# A minibinder for Pseudomonas immunity protein 8, mutation by mutation

The starting design was a helical minibinder of 91 residues that laid its third and fourth helices across the strands and loops of its target, immunity protein 8 from Pseudomonas.

Starting binder: MSRKERREARKKAYIREIIALLKYLRDERGVDTPELNRAIEVLERGLRGEIEEKELQKFLRDFLIALHDNNPENLEEVKELFRLAREAFKR

Target: MNAKLKRVHSPDIYNLENHHPECSDDFSFLLQAMIGPADEDGEESFDIEVCTPKWIEKKLGLDEVLVGMHYIIVREYNYQKIIHTIEKFLLSCSGANWNEVSKKVSRLGLWEFESYEDGGHE

Backbone model:
Amino acid sequence: MNAKLKRVHSPDIYNLENHHPECSDDFSFLLQAMIGPADEDGEESFDIEVCTPKWIEKKLGLDEVLVGMHYIIVREYNYQKIIHTIEKFLLSCSGANWNEVSKKVSRLGLWEFESYEDGGHE
Amino acid sequence: MSRKERREARKKAYIREIIALLKYLRDERGVDTPELNRAIEVLERGLRGEIEEKELQKFLRDFLIALHDNNPENLEEVKELFRLAREAFKR
């Protein structure tokens, strides 16, 4: 079973394809990567923070610590580069079933069901 | 109060905030559609425990994406709805 990027969405941006950030090297936004089985209908949300090094530096300030999970760091906004980066990552996310695949995909983005009890965890 | 009970109470609190913001969009911003009224009803059923959590979460996600696509003038309110939804289902 292989993963496929079905669509992308951002609550922060009305139209990702035509987006032009006000500052080309200083931004951050939430990207919802809708990913599901390649040969089946359906998708689940994996949340990714897309940001620039300058934005990270400002957020860190003097006293902040950031856990660097689920980030895509870019020098500038390029929709196609972001999409191709996600698609390339998904090439390494194959498995026997969707549960196995989605756990691998969750290394890239925060899975919407991340905190659900699975595999007998209680 | 157990951890499970605290999580359930927190989820319900966030769902109530979502309902309140949807009613604001309907009553004050003119977003009075059958889809929005149905979403309020589904969320109220969710508060009563009548819907499985994964099913409720998927419903809300799909509804909010559609709301976002159809309401560019209310982007800040829809952005807040997405934040509240993420908090509601956080374990």
């Amino acid at each position: 079973m292989n993963a496929k990027l079905k669509r992308v969405h951002s609550p922060d941006i009305y139209n990702l394809e035509n987006h032009h950030p006000e500052c080309s090297d200083d931004f951050s936004f939430l990207l919802q990567a809708m990913i599901g089985p390649a040969d089946e209908d359906g998708e689940e949300s994996f949340d990714i923070e897309v940001c620039t090094p300058k934005w990270i530096e400002k957020k860190l300030g003097l006293d902040e610590v950031l856990v660097g999970m689920h980030y895509i760091i870019v020098r500038e906004y390029n929709y196609q580069k972001i999409i191709h980066t996600i698609e390339k990552f998904l090439l390494s996310c194959s498995g026997a079933n969707w549960n196995e695949v989605s756990k691998k995909v969750s290394r890239l983005g925060l899975w919407e069901f991340e905190s659900y009890e699975d595999g007998g965890h209680e | 109060m157990s951890r499970k009970e605290r999580r359930e109470a927190r989820k319900k609190a966030y769902i109530r905030e979502i309902i309140a913001l949807l009613k604001y969009l309907r009553d004050e911003r003119g977003v009075d559609t059958p889809e929005l009224n149905r979403a309020i009803e589904v969320l109220e059923r969710g508060l009563r425990g009548e819907i499985e959590e994964k099913e409720l979460q998927k419903f809300l996600r799909d509804f909010l994406i559609a709301l976002h696509d159809n309401n560019p003038e209310n982007l800040e309110e829809v952005k807040e709805l997405f934040r509240l939804a993420r908090e509601a289902f956080k374990r």

Helix 3 spanned the site. At one end, binder E53, K54 and Q57 met the target loop carrying F113 and Y116. In the middle, binder R61 paired with target E112, and farther along, binder H68 rested against target H9, P11 and Y14. Helix 4 ran alongside, reaching target D12, L30 and Q32.

The structures and binding effects we will go through were all computed, and none was measured. Each trial began from the best design so far, the parent.

## Trial 1: R61→E + F89→D

Binder R61 lay against target M34 and formed a salt bridge with E112, while the backbone of binder F89 hydrogen-bonded to target S115. The pair was predicted to impair binding severely, and no reliable pose emerged. A carboxylate facing target E112 would plausibly be repelled, though the two mutations were not separated.

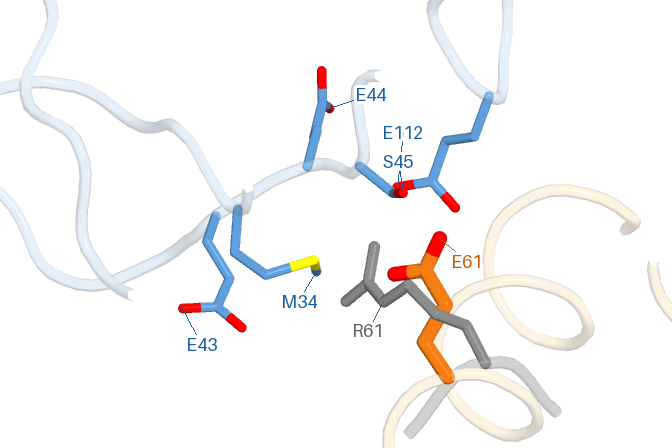
R61→E overlaid on the parent's pose, with the old side chain gray, the new one orange, and target M34, E43 and E112 blue. Throughout, dashed lines are the polar contacts of just the one model drawn; the discussion ignores those that don't recur across predictions.

## Trial 2: R91→K

The binder's terminal residue, R91, leaned on target S115. With lysine there, the design ranked far worse and could not be placed with confidence. The positive charge was preserved, and that modest contact did not explain so large an effect.

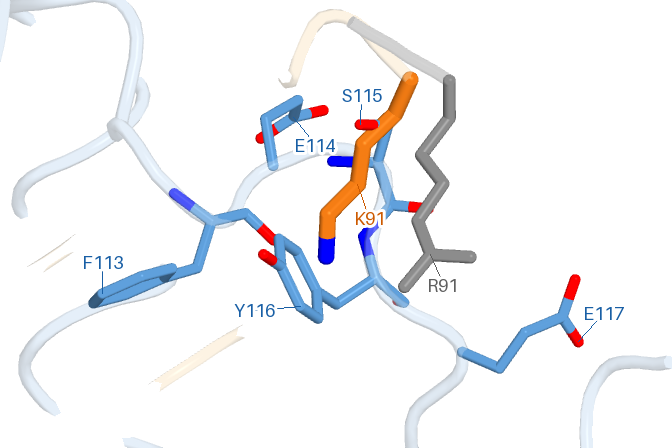
R91→K overlaid on the parent's pose, near target E114, S115 and Y116.

## Trial 3: L75→F + L81→I

In helix 4, L75 only grazed target P11, and binder L81 had no lasting contact. The modelled interface improved greatly, and this design became the parent. F75 now packed against target P11 and D12, while I81 stayed out of contact. Binder D62 gained a salt bridge to target R7, although H68 lost its hydrogen bond to the target S10 backbone and F82 left target Q32. The larger ring may have filled space that leucine could not, but this trial alone could not assign the credit.

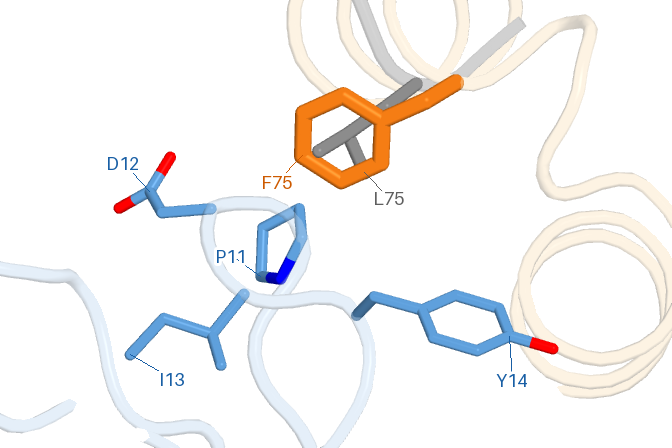
L75→F beside target P11, D12, I13 and Y14.

## Trial 4: F75→V

That same ring, resting on target P11 and D12, was then exchanged for valine. The predicted effect was strongly negative, with no dependable pose. A short, branched side chain probably could not reach the loop, which supported a role for phenylalanine in the previous gain.

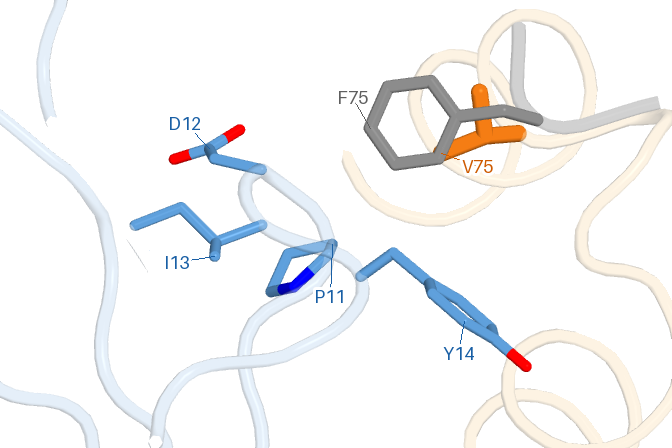
F75→V facing the target loop from P11 to Y14.

## Trial 5: K54→F + H68→L

These positions sat at opposite ends of helix 3. K54 touched target F113 and Y116 and paired with D118, while H68 lay against target H9, P11 and Y14. The modelled interface deteriorated sharply, leaving the binder's placement uncertain. Both replacements removed polar groups, and either loss might have been responsible.

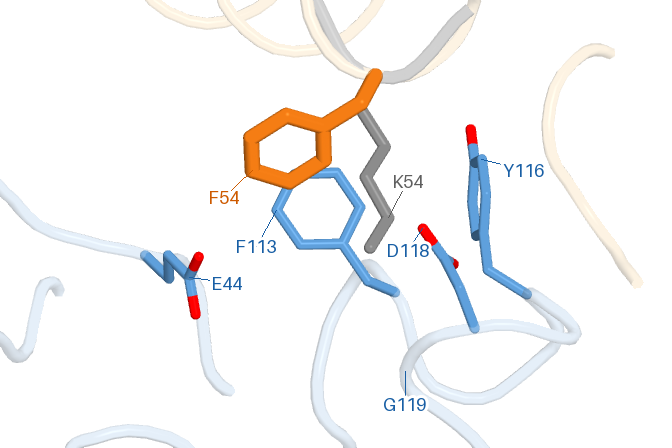
K54→F overlaid on the parent's pose, near target F113, Y116 and D118.

## Trial 6: F82→Q

From helix 4, F82 covered target H9 and P11. Glutamine ranked far worse and gave no trustworthy pose. Perhaps a long polar side chain fitted poorly beside the proline, although that did not show that a ring was required.

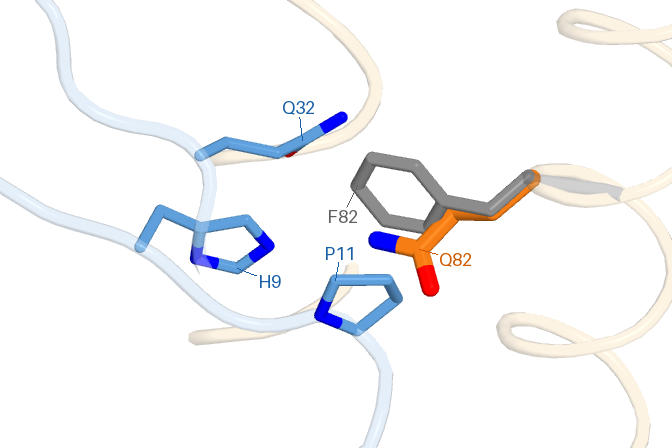
F82→Q overlaid on the parent's pose, beside target H9, P11 and Q32.

## Trial 7: K58→H

In helix 3, K58 formed a salt bridge with target E44 and lay along F113. Histidine was predicted to impair binding greatly. It merely brushed target E43 and F113. Elsewhere, binder Q57 stopped packing against target Y116, and F75 picked up target Y14. Being shorter and mostly neutral, histidine probably replaced neither lysine's reach nor its charge.

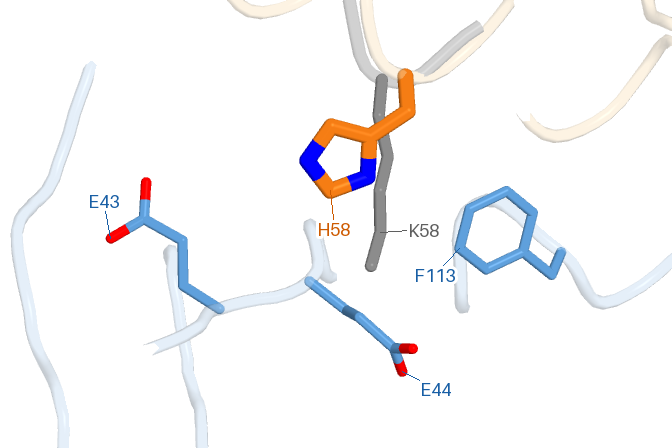
K58→H with target E43, E44 and F113.

## Trial 8: P72→M + F75→I

P72, in the loop between helices 3 and 4, touched target Y14, next to where binder F75 met target P11 and D12. The variant ranked far worse, and its pose was unresolved. Isoleucine may have fallen short as valine seemed to, or losing proline may have loosened the binder's loop.

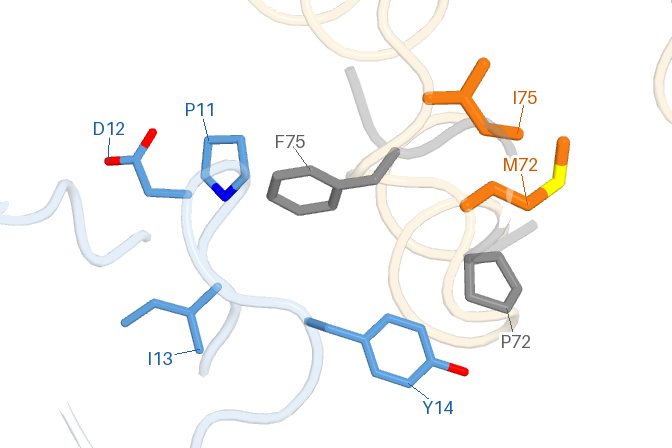
P72→M + F75→I overlaid on the parent's pose, near target P11, D12 and Y14.

## Trial 9: I65→D

Binder I65, on helix 3, sat over the target strand bearing R7 and H9. Aspartate had a large negative predicted effect, and no convincing pose remained. Despite the nearby arginine, this spot apparently needed nonpolar bulk, and partly burying a carboxylate would be costly.

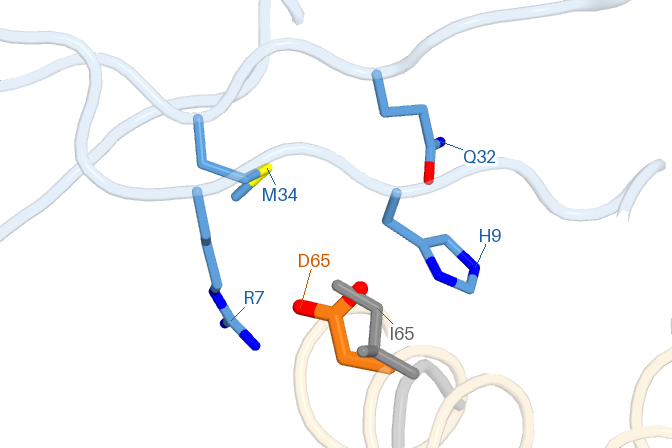
I65→D overlaid on the parent's pose, with target R7, H9 and M34.

## Trial 10: K58→T + R61→E + R91→K

Binder K58 and R61 made salt bridges to target E44 and E112, respectively, while R91 by now only skimmed target S115. The modelled interface deteriorated badly, with no clear placement. Removing two positive charges from beside an acidic patch was a likely cause, though the terminal mutation had also fared poorly alone.

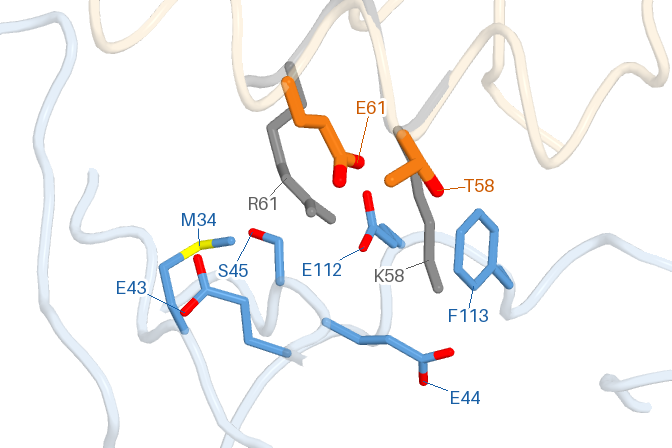
K58→T + R61→E overlaid on the parent's pose, near target E44, E112 and F113.

## Trial 11: E53→K + R61→L + K79→V

Binder E53 hydrogen-bonded to target Y116, R61 paired with target E112, and K79 on helix 4 paired with target D12. Together the mutations were predicted to impair binding heavily, and the pose became unreliable. Leucine and valine could not preserve those salt bridges, a plausible explanation that singled out none of the three.

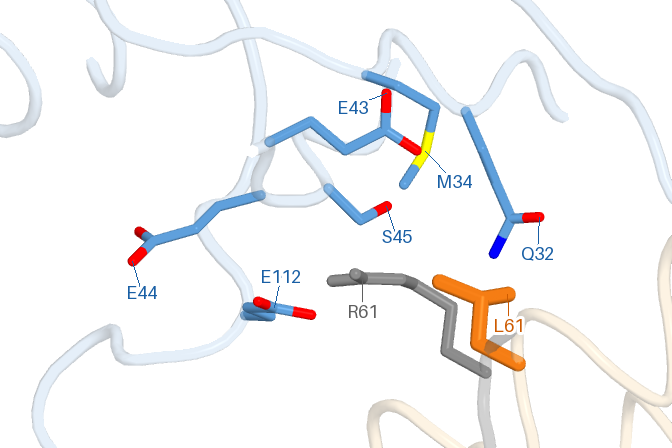
R61→L among target M34, E43, E44 and E112.

## Trial 12: K54→A + H68→T + F82→N

K54 contacted target F113, Y116 and D118, while binder H68 and F82 shared target H9 and P11. This combination ranked far worse, without a credible pose. Shrinking side chains at both ends of the site may have removed too much packing at once.

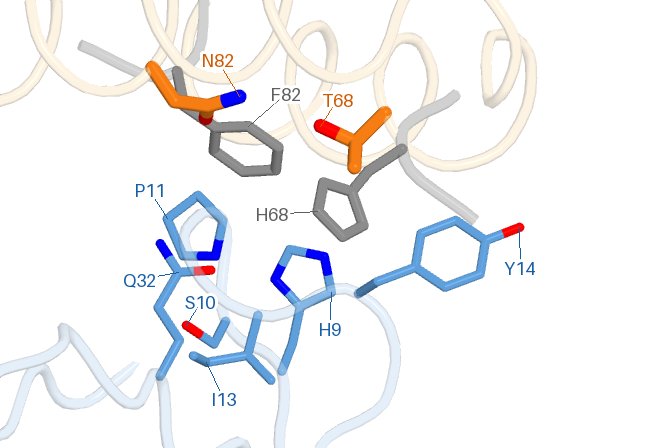
H68→T + F82→N around target H9, P11 and Y14.

## Trial 13: D62→N

Binder D62, in helix 3, formed a salt bridge with target R7 and also lay near the like charge of target E43. The predicted effect of asparagine was strongly positive, making this the new parent.

N62 touched those two residues only lightly. Meanwhile, binder H68 gained hydrogen bonds to the backbone of target S10 and I13, and F75 traded target P11 for Y14. Binder E53 and D69 lost their hydrogen bonds to target Y116 and Y14, respectively. Relieving the repulsion probably outweighed the lost salt bridge, and may have let the helix settle differently.

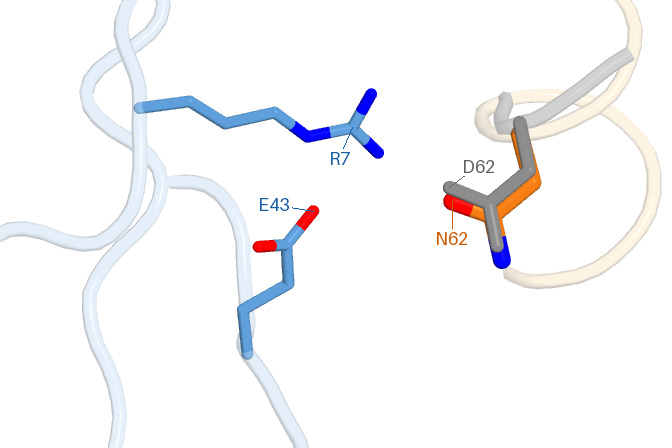
D62→N beside target R7 and E43.

## Trial 14: R10→E + H68→Q + N70→E

Binder R10, in helix 1, and N70, in helix 3, had no persistent target contacts. H68 packed against target H9, P11 and Y14 and hydrogen-bonded to H9 and the backbone of S10 and I13. The modelled interface deteriorated greatly. Q68 kept only the bond to target H9, and binder Q57 lost its bond to target Y116. Losing the histidine ring seemed the likeliest cause, although the added negative charges could have contributed.

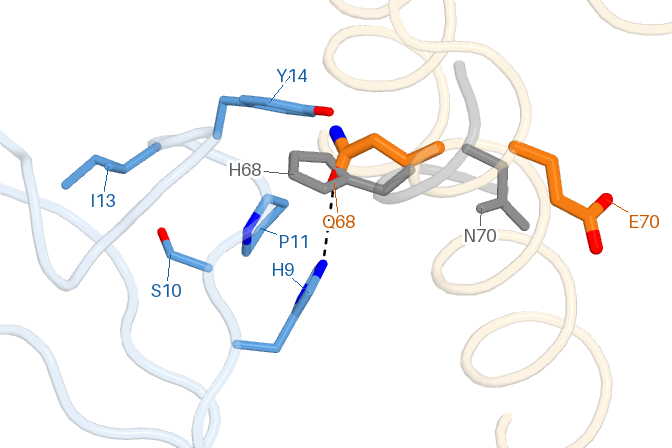
H68→Q + N70→E with target H9, S10, P11, I13 and Y14.

## Trial 15: A66→E + K79→R

A66, on helix 3, made no regular contact, and K79 both touched and formed a salt bridge with target D12. The design ranked worse. R79 retained both interactions, E66 just reached target R7, and F75 regained target P11. Binder H68, however, lost its backbone partners, target S10 and I13, and its contact with Y14. Restoring negative charge one turn from binder position 62 may have disturbed the helix's seating, but neither mutation was tested alone.

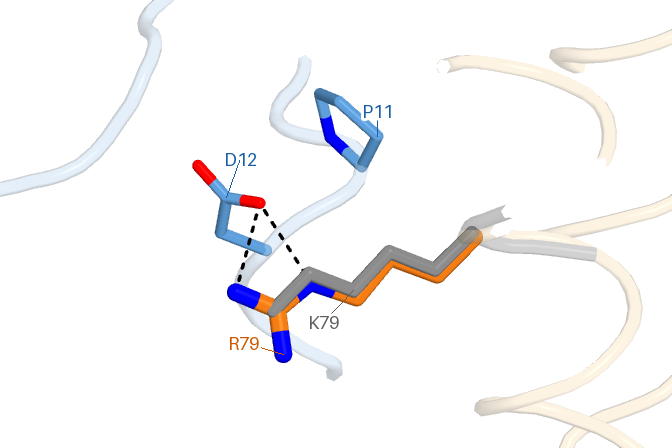
K79→R next to target P11 and D12.

## Trial 16: N70→D + K79→R + F82→S

Binder N70 had no stable partner, K79 paired with target D12, and F82 rested on target H9 and P11. These mutations were predicted to improve binding and were carried forward. D70 remained out of contact, R79 held target D12, and S82 scarcely reached target P11. Binder E53 recovered its hydrogen bond to target Y116, while H68 lost its own to target H9. The contacts did not clearly explain the gain, but in this combination the ring at binder position 82 was dispensable.

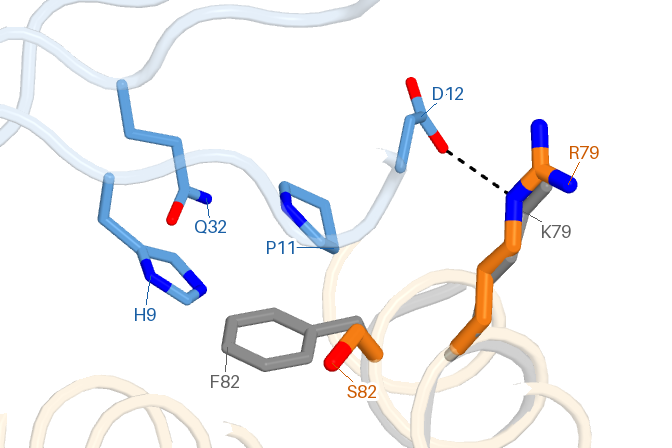
K79→R + F82→S with target H9, P11, D12 and Q32.

## D62→N + N70→D + L75→F + K79→R + L81→I + F82→S

The design from trial 16, which inherited the mutations of trials 3 and 13, was the best overall. It ranked far better than the start, and its interface was predicted with confidence.

Final binder: MSRKERREARKKAYIREIIALLKYLRDERGVDTPELNRAIEVLERGLRGEIEEKELQKFLRNFLIALHDDNPENFEEVREISRLAREAFKR

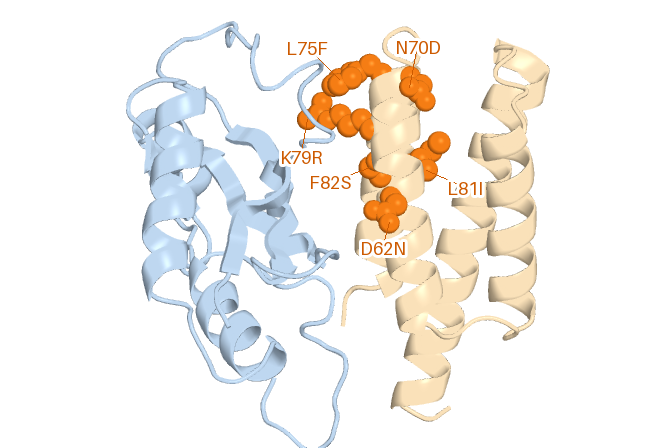
The whole final complex, with the target pale blue, the binder pale orange, and side chains that differ from the start as orange spheres.

So what did this target want from a binder? At the target loop from S10 to Y14, the predictions favored two rings: phenylalanine at binder position 75 for reach, and histidine at 68 for packing and hydrogen bonds, though that histidine was never changed alone. Over the neighboring strands, they favored nonpolar bulk at binder position 65.

Facing target E43, E44 and E112, they favored long, positive side chains at binder 58 and 61, with a neutral amide at 62, which hydrogen-bonded to target R7 in the final model. Either lysine or arginine at binder 79 paired with target D12, and binder E53, K54 and Q57 held the target's F113 and Y116 region.

The predictions argued against acids at binder 62 and 65, and probably 61, against smaller branched residues at 75, and, for unclear reasons, against lysine at 91. Binder position 82 called for caution: glutamine alone ranked far worse, yet serine, arriving with two other mutations, belonged to the best-ranked design.